# Redesigning a minibinder against ribosomal protein uS8c

The target was small ribosomal subunit protein uS8c from Gnetum parvifolium: MDTITNLITSIKNAYMVKKQTVRVNATRINENFGRILLQEGFIRNIREHKDGQKFFLIFTLKYRKRGEKIITLKRISRPGWRIYSDFPKIPKVLGGMGIVILFTSQGIMTDREARKKKIGGELLCFVW

The starting design was a 73-residue helical minibinder: DEEILEGFLQRVRDYPSVALQHIALILRSAIKNGKTKERRQEARNLVEDVINDFPQDVKDEVDLFFKELEEAQ

This is the structural model for those sequences.
Amino acid sequence: MDTITNLITSIKNAYMVKKQTVRVNATRINENFGRILLQEGFIRNIREHKDGQKFFLIFTLKYRKRGEKIITLKRISRPGWRIYSDFPKIPKVLGGMGIVILFTSQGIMTDREARKKKIGGELLCFVW
Amino acid sequence: DEEILEGFLQRVRDYPSVALQHIALILRSAIKNGKTKERRQEARNLVEDVINDFPQDVKDEVDLFFKELEEAQ
């Protein structure tokens, strides 16, 4: 199972049991993915945490007033079947209310950033 | 080949748009990369994972899409 699938699963599991935070390994991929979620308002905060000799990221999750989750993540590209798109063909999620996170030659970015830079890439997941 | 995808999308356009966008991405990729029976089955498995909760008529349309794709090979 690849790094993106593990991250998405960790976030989904944390929401399922109503945790306020989720701890993930402090990898470049996890950090960049988490910063997009923070930037787009899907999580409240990110902080680093050192436990022994290992570094972790702690994402502070958001919930609605009634405790319902505010985020849905759906994996698109998988290790057995990678899915790519050029920037004009990147789908808009809910008319732009959601995002697509891409893996591009210039790093992990949103569909909005990819279209602005006129670059395509691997479609990692829908977030809405 | 892309006419096959357009036909599918027209027949299922009334279903939730995020799932439909996901299916369209997989099917478009299958047109380009599904040259073998094994690769087409992998694409079908991915679509079935997305449509698991959908009505049978959507599942039947997916079956038709892959039959048409195989005939185009």

The target site combined strands, carrying Lys74, Ile83, Phe126 and Trp128, with loops carrying Ile76, Arg78, Trp81, Pro91 and Leu94. Every structure and binding effect described here was computed rather than measured. Each variant was built on the best design so far, the baseline. Initially this was the starting design, which could not be placed reliably on the target, so its contacts were unknown.

## Ile26Asn

This change put a polar amide in place of a hydrophobic side chain in the binder's first helix. The predicted outcome was a loss of affinity. The variant's placement was also uncertain, so no contact could explain the result.

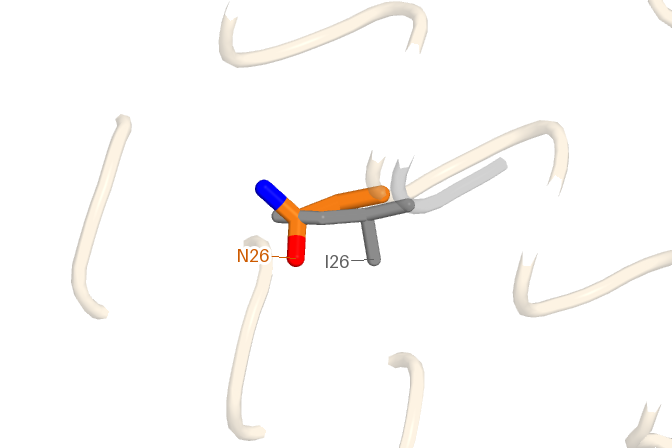
Ile26Asn, with the old binder laid onto the new pose, the old side chain gray and the new one orange; target residues, blue in these close-ups, are too distant to be drawn here. These views use one predicted model apiece and draw its polar contacts as dashes; some don't hold up in repeat predictions, and the text doesn't count them.

## Ala30Met

One turn along, a methyl group became a long, flexible thioether. With Ala30Met, the binder was predicted to grip the target about as well as before. Its position remained unresolved, and the baseline kept alanine.

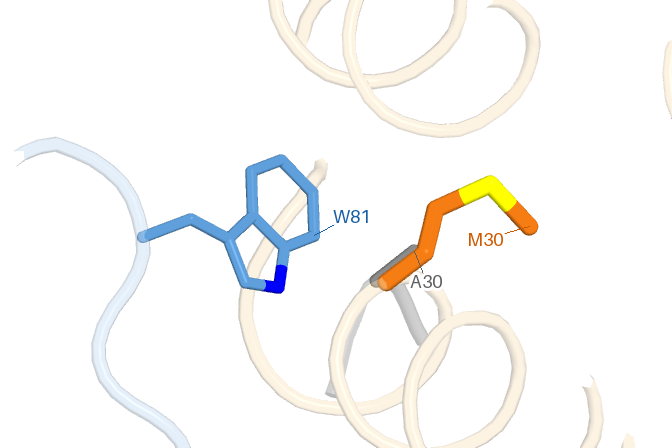
Ala30Met, shown with the target's Trp81.

## Ser29Val and Arg39Tyr

This variant removed a hydroxyl from the first helix and traded a positive charge in the second for an aromatic ring. The modelled binder ended up binding worse. No dependable pose emerged, and the effects of the two changes could not be separated.

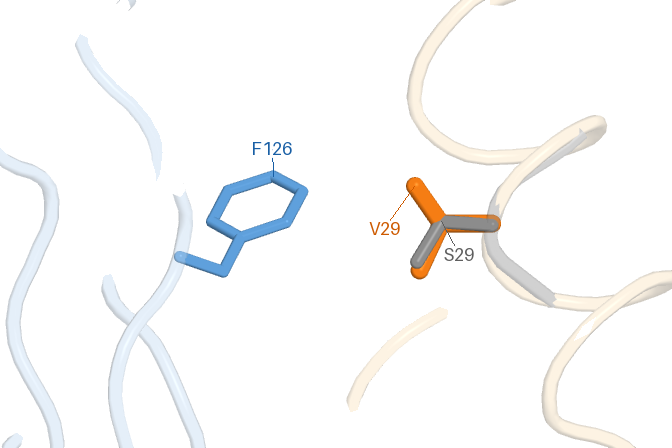
Ser29Val, with the old binder laid onto the new pose and the target's Phe126 drawn.

## His22Asp and Asn33Asp

Both changes added negative charge to the first helix, and together they pushed predicted binding downward. The binder still had no settled position. Although the site was rich in lysine and arginine, an opposite charge was apparently not enough.

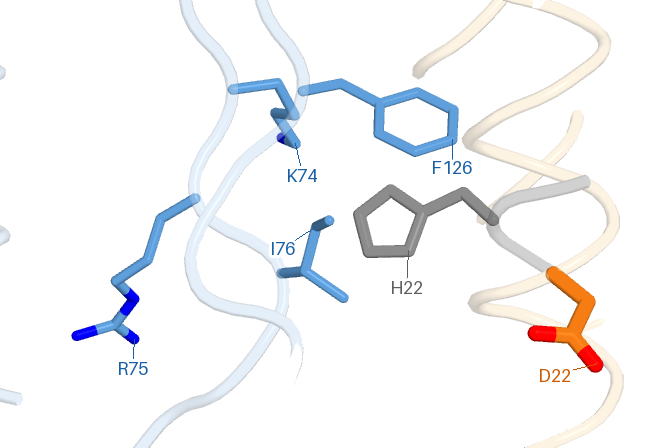
His22Asp, shown with the target's Lys74, Arg75, Ile76 and Phe126.

## Val18Ala and Leu46Gln

Here a valine in the first helix was shortened and a leucine in the second became polar. The pair weakened computed affinity. Losing hydrophobic surface was a plausible cause, though no reliable contacts supported it.

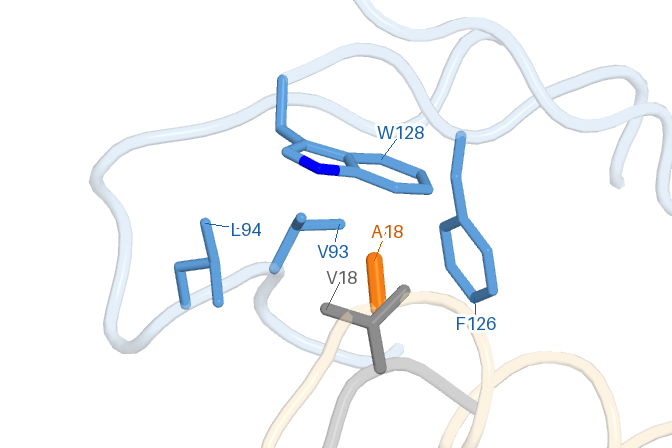
Val18Ala, shown with the target's Val93, Leu94, Phe126 and Trp128.

## Ser29Asp and Ala43Asp

A small residue in each helix was replaced by a carboxylate. The variant showed reduced binding in the prediction, and its pose stayed doubtful. Aspartate is costly to bury and a poor helix former, which may have mattered at either position.

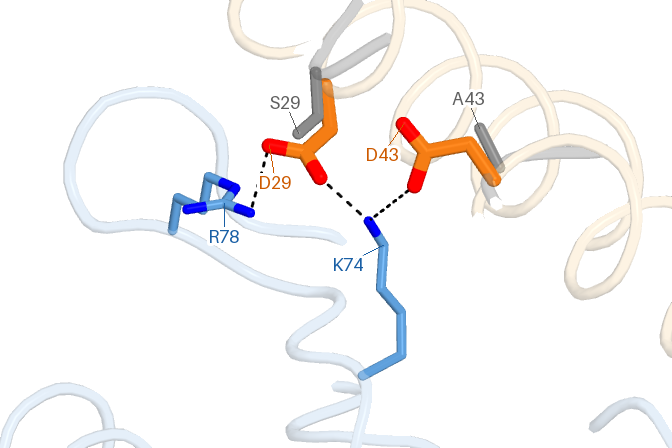
Ser29Asp and Ala43Asp, with the old binder laid onto the new pose and the target's Lys74 and Arg78 drawn.

## Leu25Met

This first-helix change kept the side chain hydrophobic but removed its branch. Affinity was predicted to fall. With neither design securely placed, the reason was unclear.

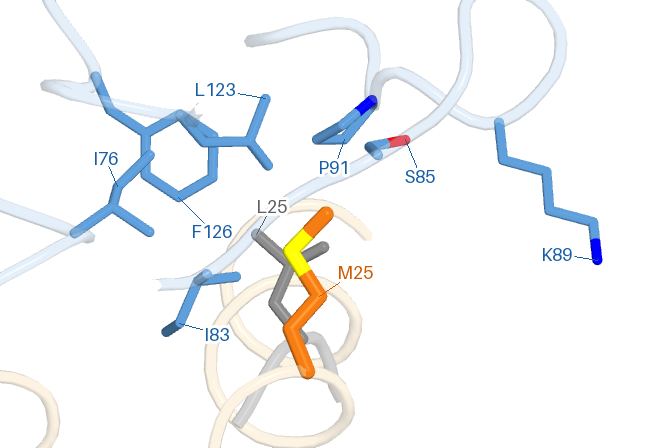
Leu25Met, shown with nearby target residues including Ile83, Pro91, Leu123 and Phe126.

## Ala43Val

Alanine in the second helix gave way to the bulkier, beta-branched valine. With this change, the binder was expected to grip the target less well. Docking remained ambiguous, though crowding or valine's weaker helix preference could have contributed.

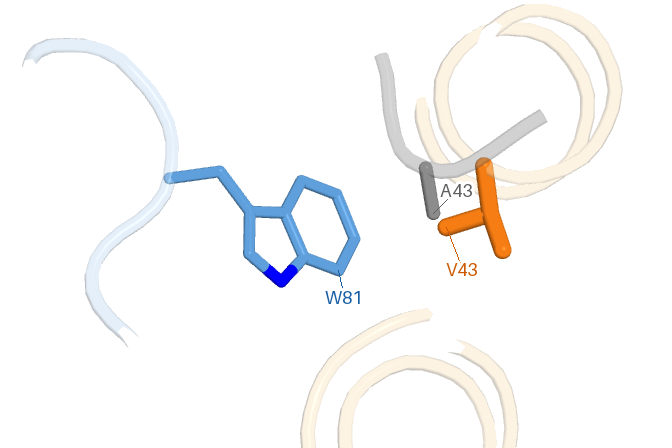
Ala43Val, shown with the target's Trp81.

## Leu46Trp

This change put a large indole on the second helix, where the leucine had no established contacts. The binder ended up binding better in the model, and the variant became the baseline.

The complex now had a credible pose, with Trp46 lying against the target's Arg78, Trp81 and Ile83. A broad ring can cover aromatic, aliphatic and arginine surfaces together, and it probably supplied an anchor that leucine or glutamine was too small to provide.

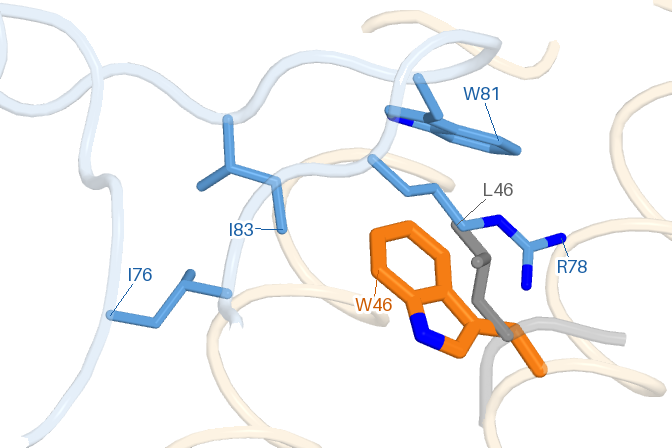
Leu46Trp, shown with the target's Ile76, Arg78, Trp81 and Ile83.

## Arg39Pro

The binder's Arg39, in the second helix, rested against the target's Trp81. Replacing it with proline drove predicted binding sharply downward, and the defined pose was lost. Proline lacks both arginine's reach and a backbone amide hydrogen, so it may have removed the contact and disturbed the helix at once.

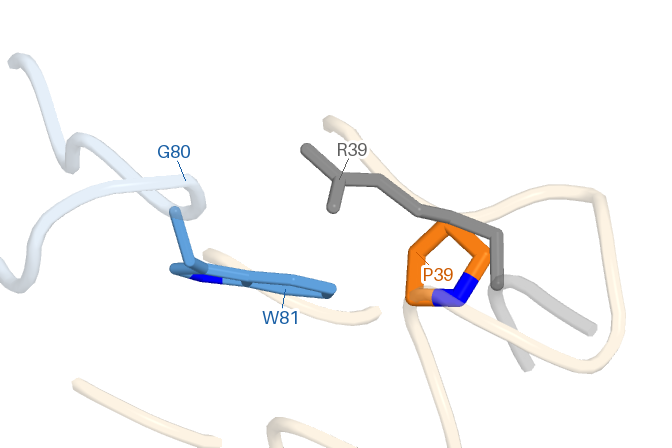
Arg39Pro, shown with the target's Gly80 and Trp81.

## His22Met

The binder's His22 hydrogen-bonded to the backbone of the target's Ile76 and contacted both that residue and Phe126. Methionine in its place weakened predicted affinity and left the placement uncertain. Histidine probably suited this spot by combining a flat ring with a hydrogen-bonding group, a combination that neither methionine nor the earlier aspartate offered.

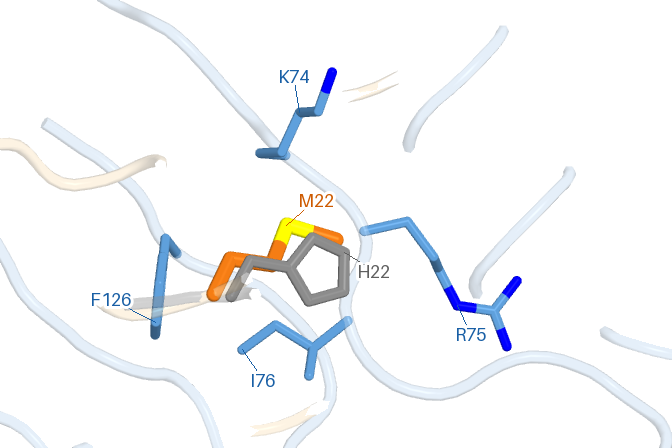
His22Met, shown with the target's Lys74, Arg75, Ile76 and Phe126.

## Ile26Met and Ala43Ser

The binder's Ile26 only grazed the target's Ile83, while Ala43 sat against the target's Trp81. The variant with methionine and serine at these positions showed greatly reduced binding in the model and could no longer be placed reliably.

Neither change was isolated. Still, aspartate, valine and serine at position 43 had all appeared in poorer variants, suggesting that a small, nonpolar side chain fitted best beside the indole.

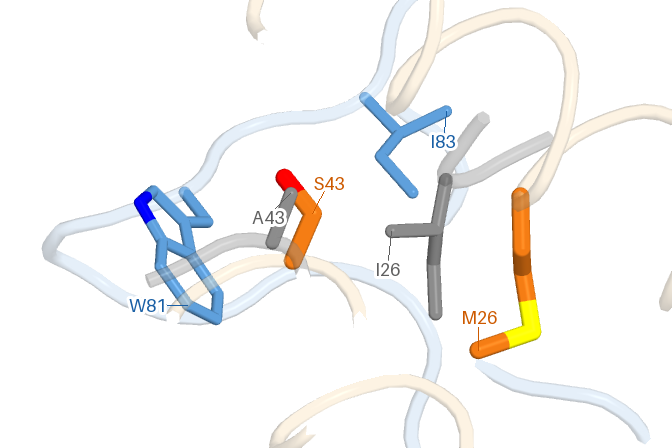
Ala43Ser and Ile26Met, shown with the target's Trp81 and Ile83.

## Ser29Val

This change now came alone, on a baseline whose Ser29 touched the target's Trp81 and hydrogen-bonded to it. The predicted outcome was a large loss of affinity, and the pose became unreliable. Valine could not make that bond, and its branch may have crowded the ring. Since the Ser29Asp variant had also fared worse, a small, neutral hydroxyl seemed to suit the position.

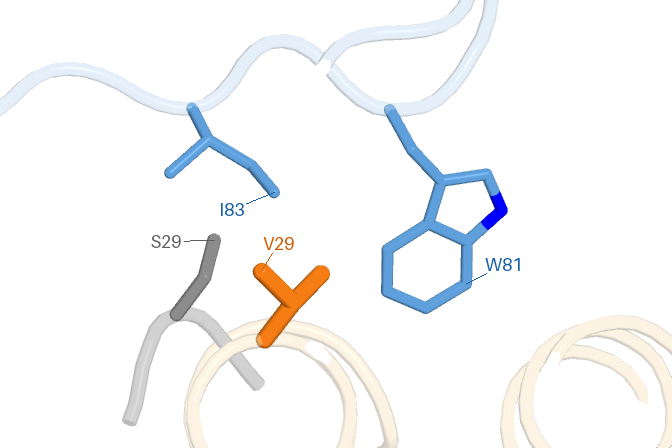
Ser29Val, shown with the target's Trp81 and Ile83.

## Glu42Arg

This change reversed the charge of Glu42, a second-helix residue that also lay against the target's Trp81. With arginine, the binder was predicted to hold the target less well, and its position became doubtful. Repulsion from the target's nearby Arg78 was a possible reason, although the glutamate had formed no salt bridge with it.

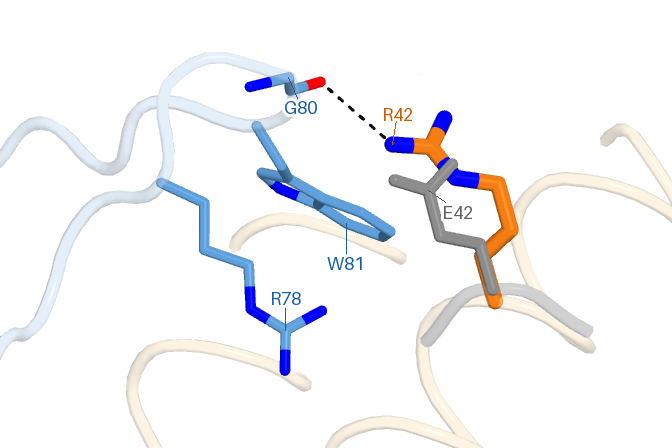
Glu42Arg, shown with the target's Arg78, Gly80 and Trp81.

## Gln21Leu and Gly34Ala

The binder's Gln21, in the first helix, hydrogen-bonded to the backbone of the target's Lys92, while Gly34, in the connecting loop, had no consistent target contact. With leucine and alanine there, the modelled binder ended up binding better, and both changes joined Trp46 in the baseline.

Leu21 gave up the hydrogen bond but settled against the target's Pro91 and Phe126, and Ala34 reached Trp81. The added nonpolar contact probably outweighed the lost bond, though neither change could be credited alone.

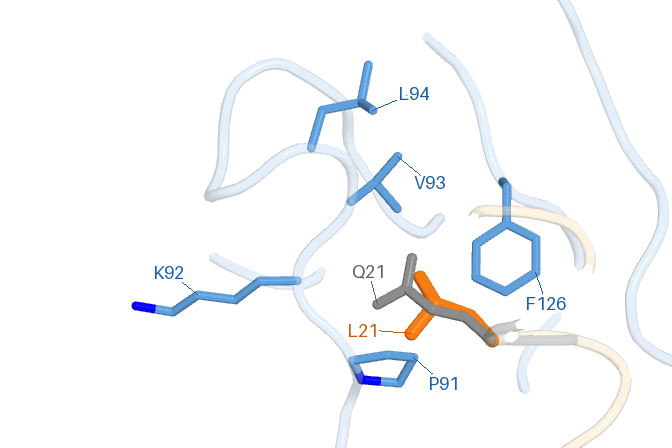
Gln21Leu, shown with the target's Pro91, Lys92, Val93, Leu94 and Phe126.

## Pro16Leu and Asp60Lys

Neither Pro16 in the binder's first helix nor Asp60 in its second made a lasting contact with the target. Changing them to leucine and lysine pushed predicted binding strongly upward, and both were kept.

The new side chains made no lasting contact either. Instead, the binder's Asp14 now touched the target's Leu94, and Tyr15 met Thr72 and Trp128. Removing proline may have let this stretch of helix settle against the target, but the contacts did not establish that, and Lys60 may have contributed too.

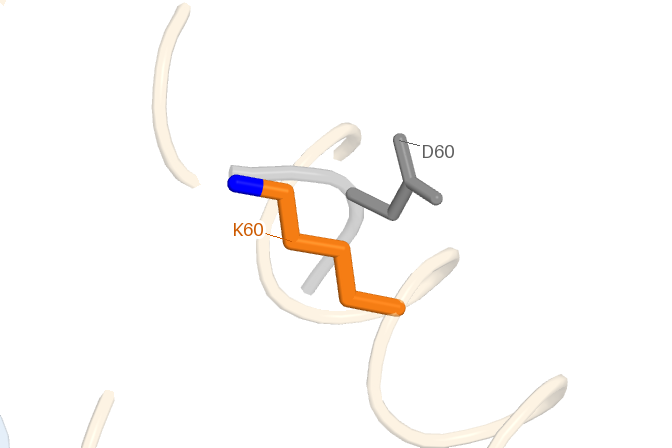
Asp60Lys, with the old binder laid onto the new pose and no target residue close enough to be drawn.

## What the predictions favor at this site

The best design overall carried Pro16Leu, Gln21Leu, Gly34Ala, Leu46Trp and Asp60Lys. It had a well-defined modelled interface and was predicted to bind far better than the start.

Its sequence was: DEEILEGFLQRVRDYLSVALLHIALILRSAIKNAKTKERRQEARNWVEDVINDFPQDVKKEVDLFFKELEEAQ

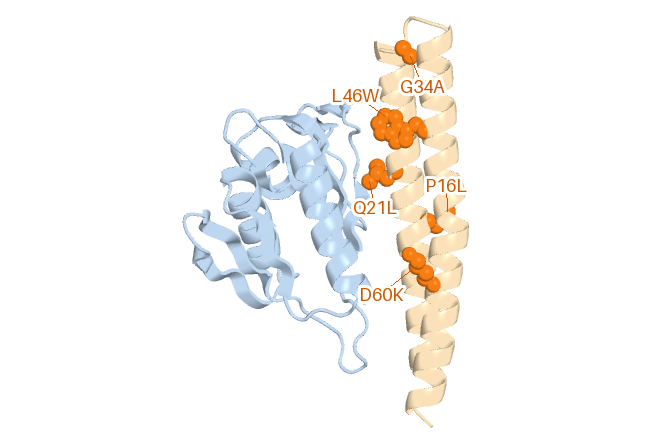
The whole final complex, with the target pale blue, the binder pale orange and side chains that differ from the start as orange spheres.

The predictions favored a close fit around the target's Trp81. The binder supplied a large aromatic anchor at 46, a hydrogen-bonding serine at 29, and small alanines at 30, 34 and 43. Its Arg39 lay against the same ring and bonded to the backbone of the target's Gly80.

The target's patch around Pro91, Leu94, Phe126 and Trp128 suited hydrophobic side chains, provided by the binder's Tyr15, Val18, Leu21 and Leu25. Beside them, His22 added a ring and a hydrogen bond to the target's Ile76 backbone.

Acidic residues along the second helix met the target's basic ones: Asp49 paired with Arg78, Asp53 and Asp57 with Lys74, and Glu68 and Glu71 with Arg66. None of these salt bridges was tested directly. Nor were the like-charge approaches of the binder's Lys67 to the target's Lys18 and of the two chains' Glu68 residues.

The predictions argued against proline at binder position 39, arginine at 42, valine at 29 or 43, and methionine at 22 or 25. Less certainly, they disfavored polar replacements at 26 and 43, and proline at 16. Above all, they favored aromatic and hydrophobic cover of the target's exposed rings, with the hydrogen bonds of Ser29 and His22 preserved.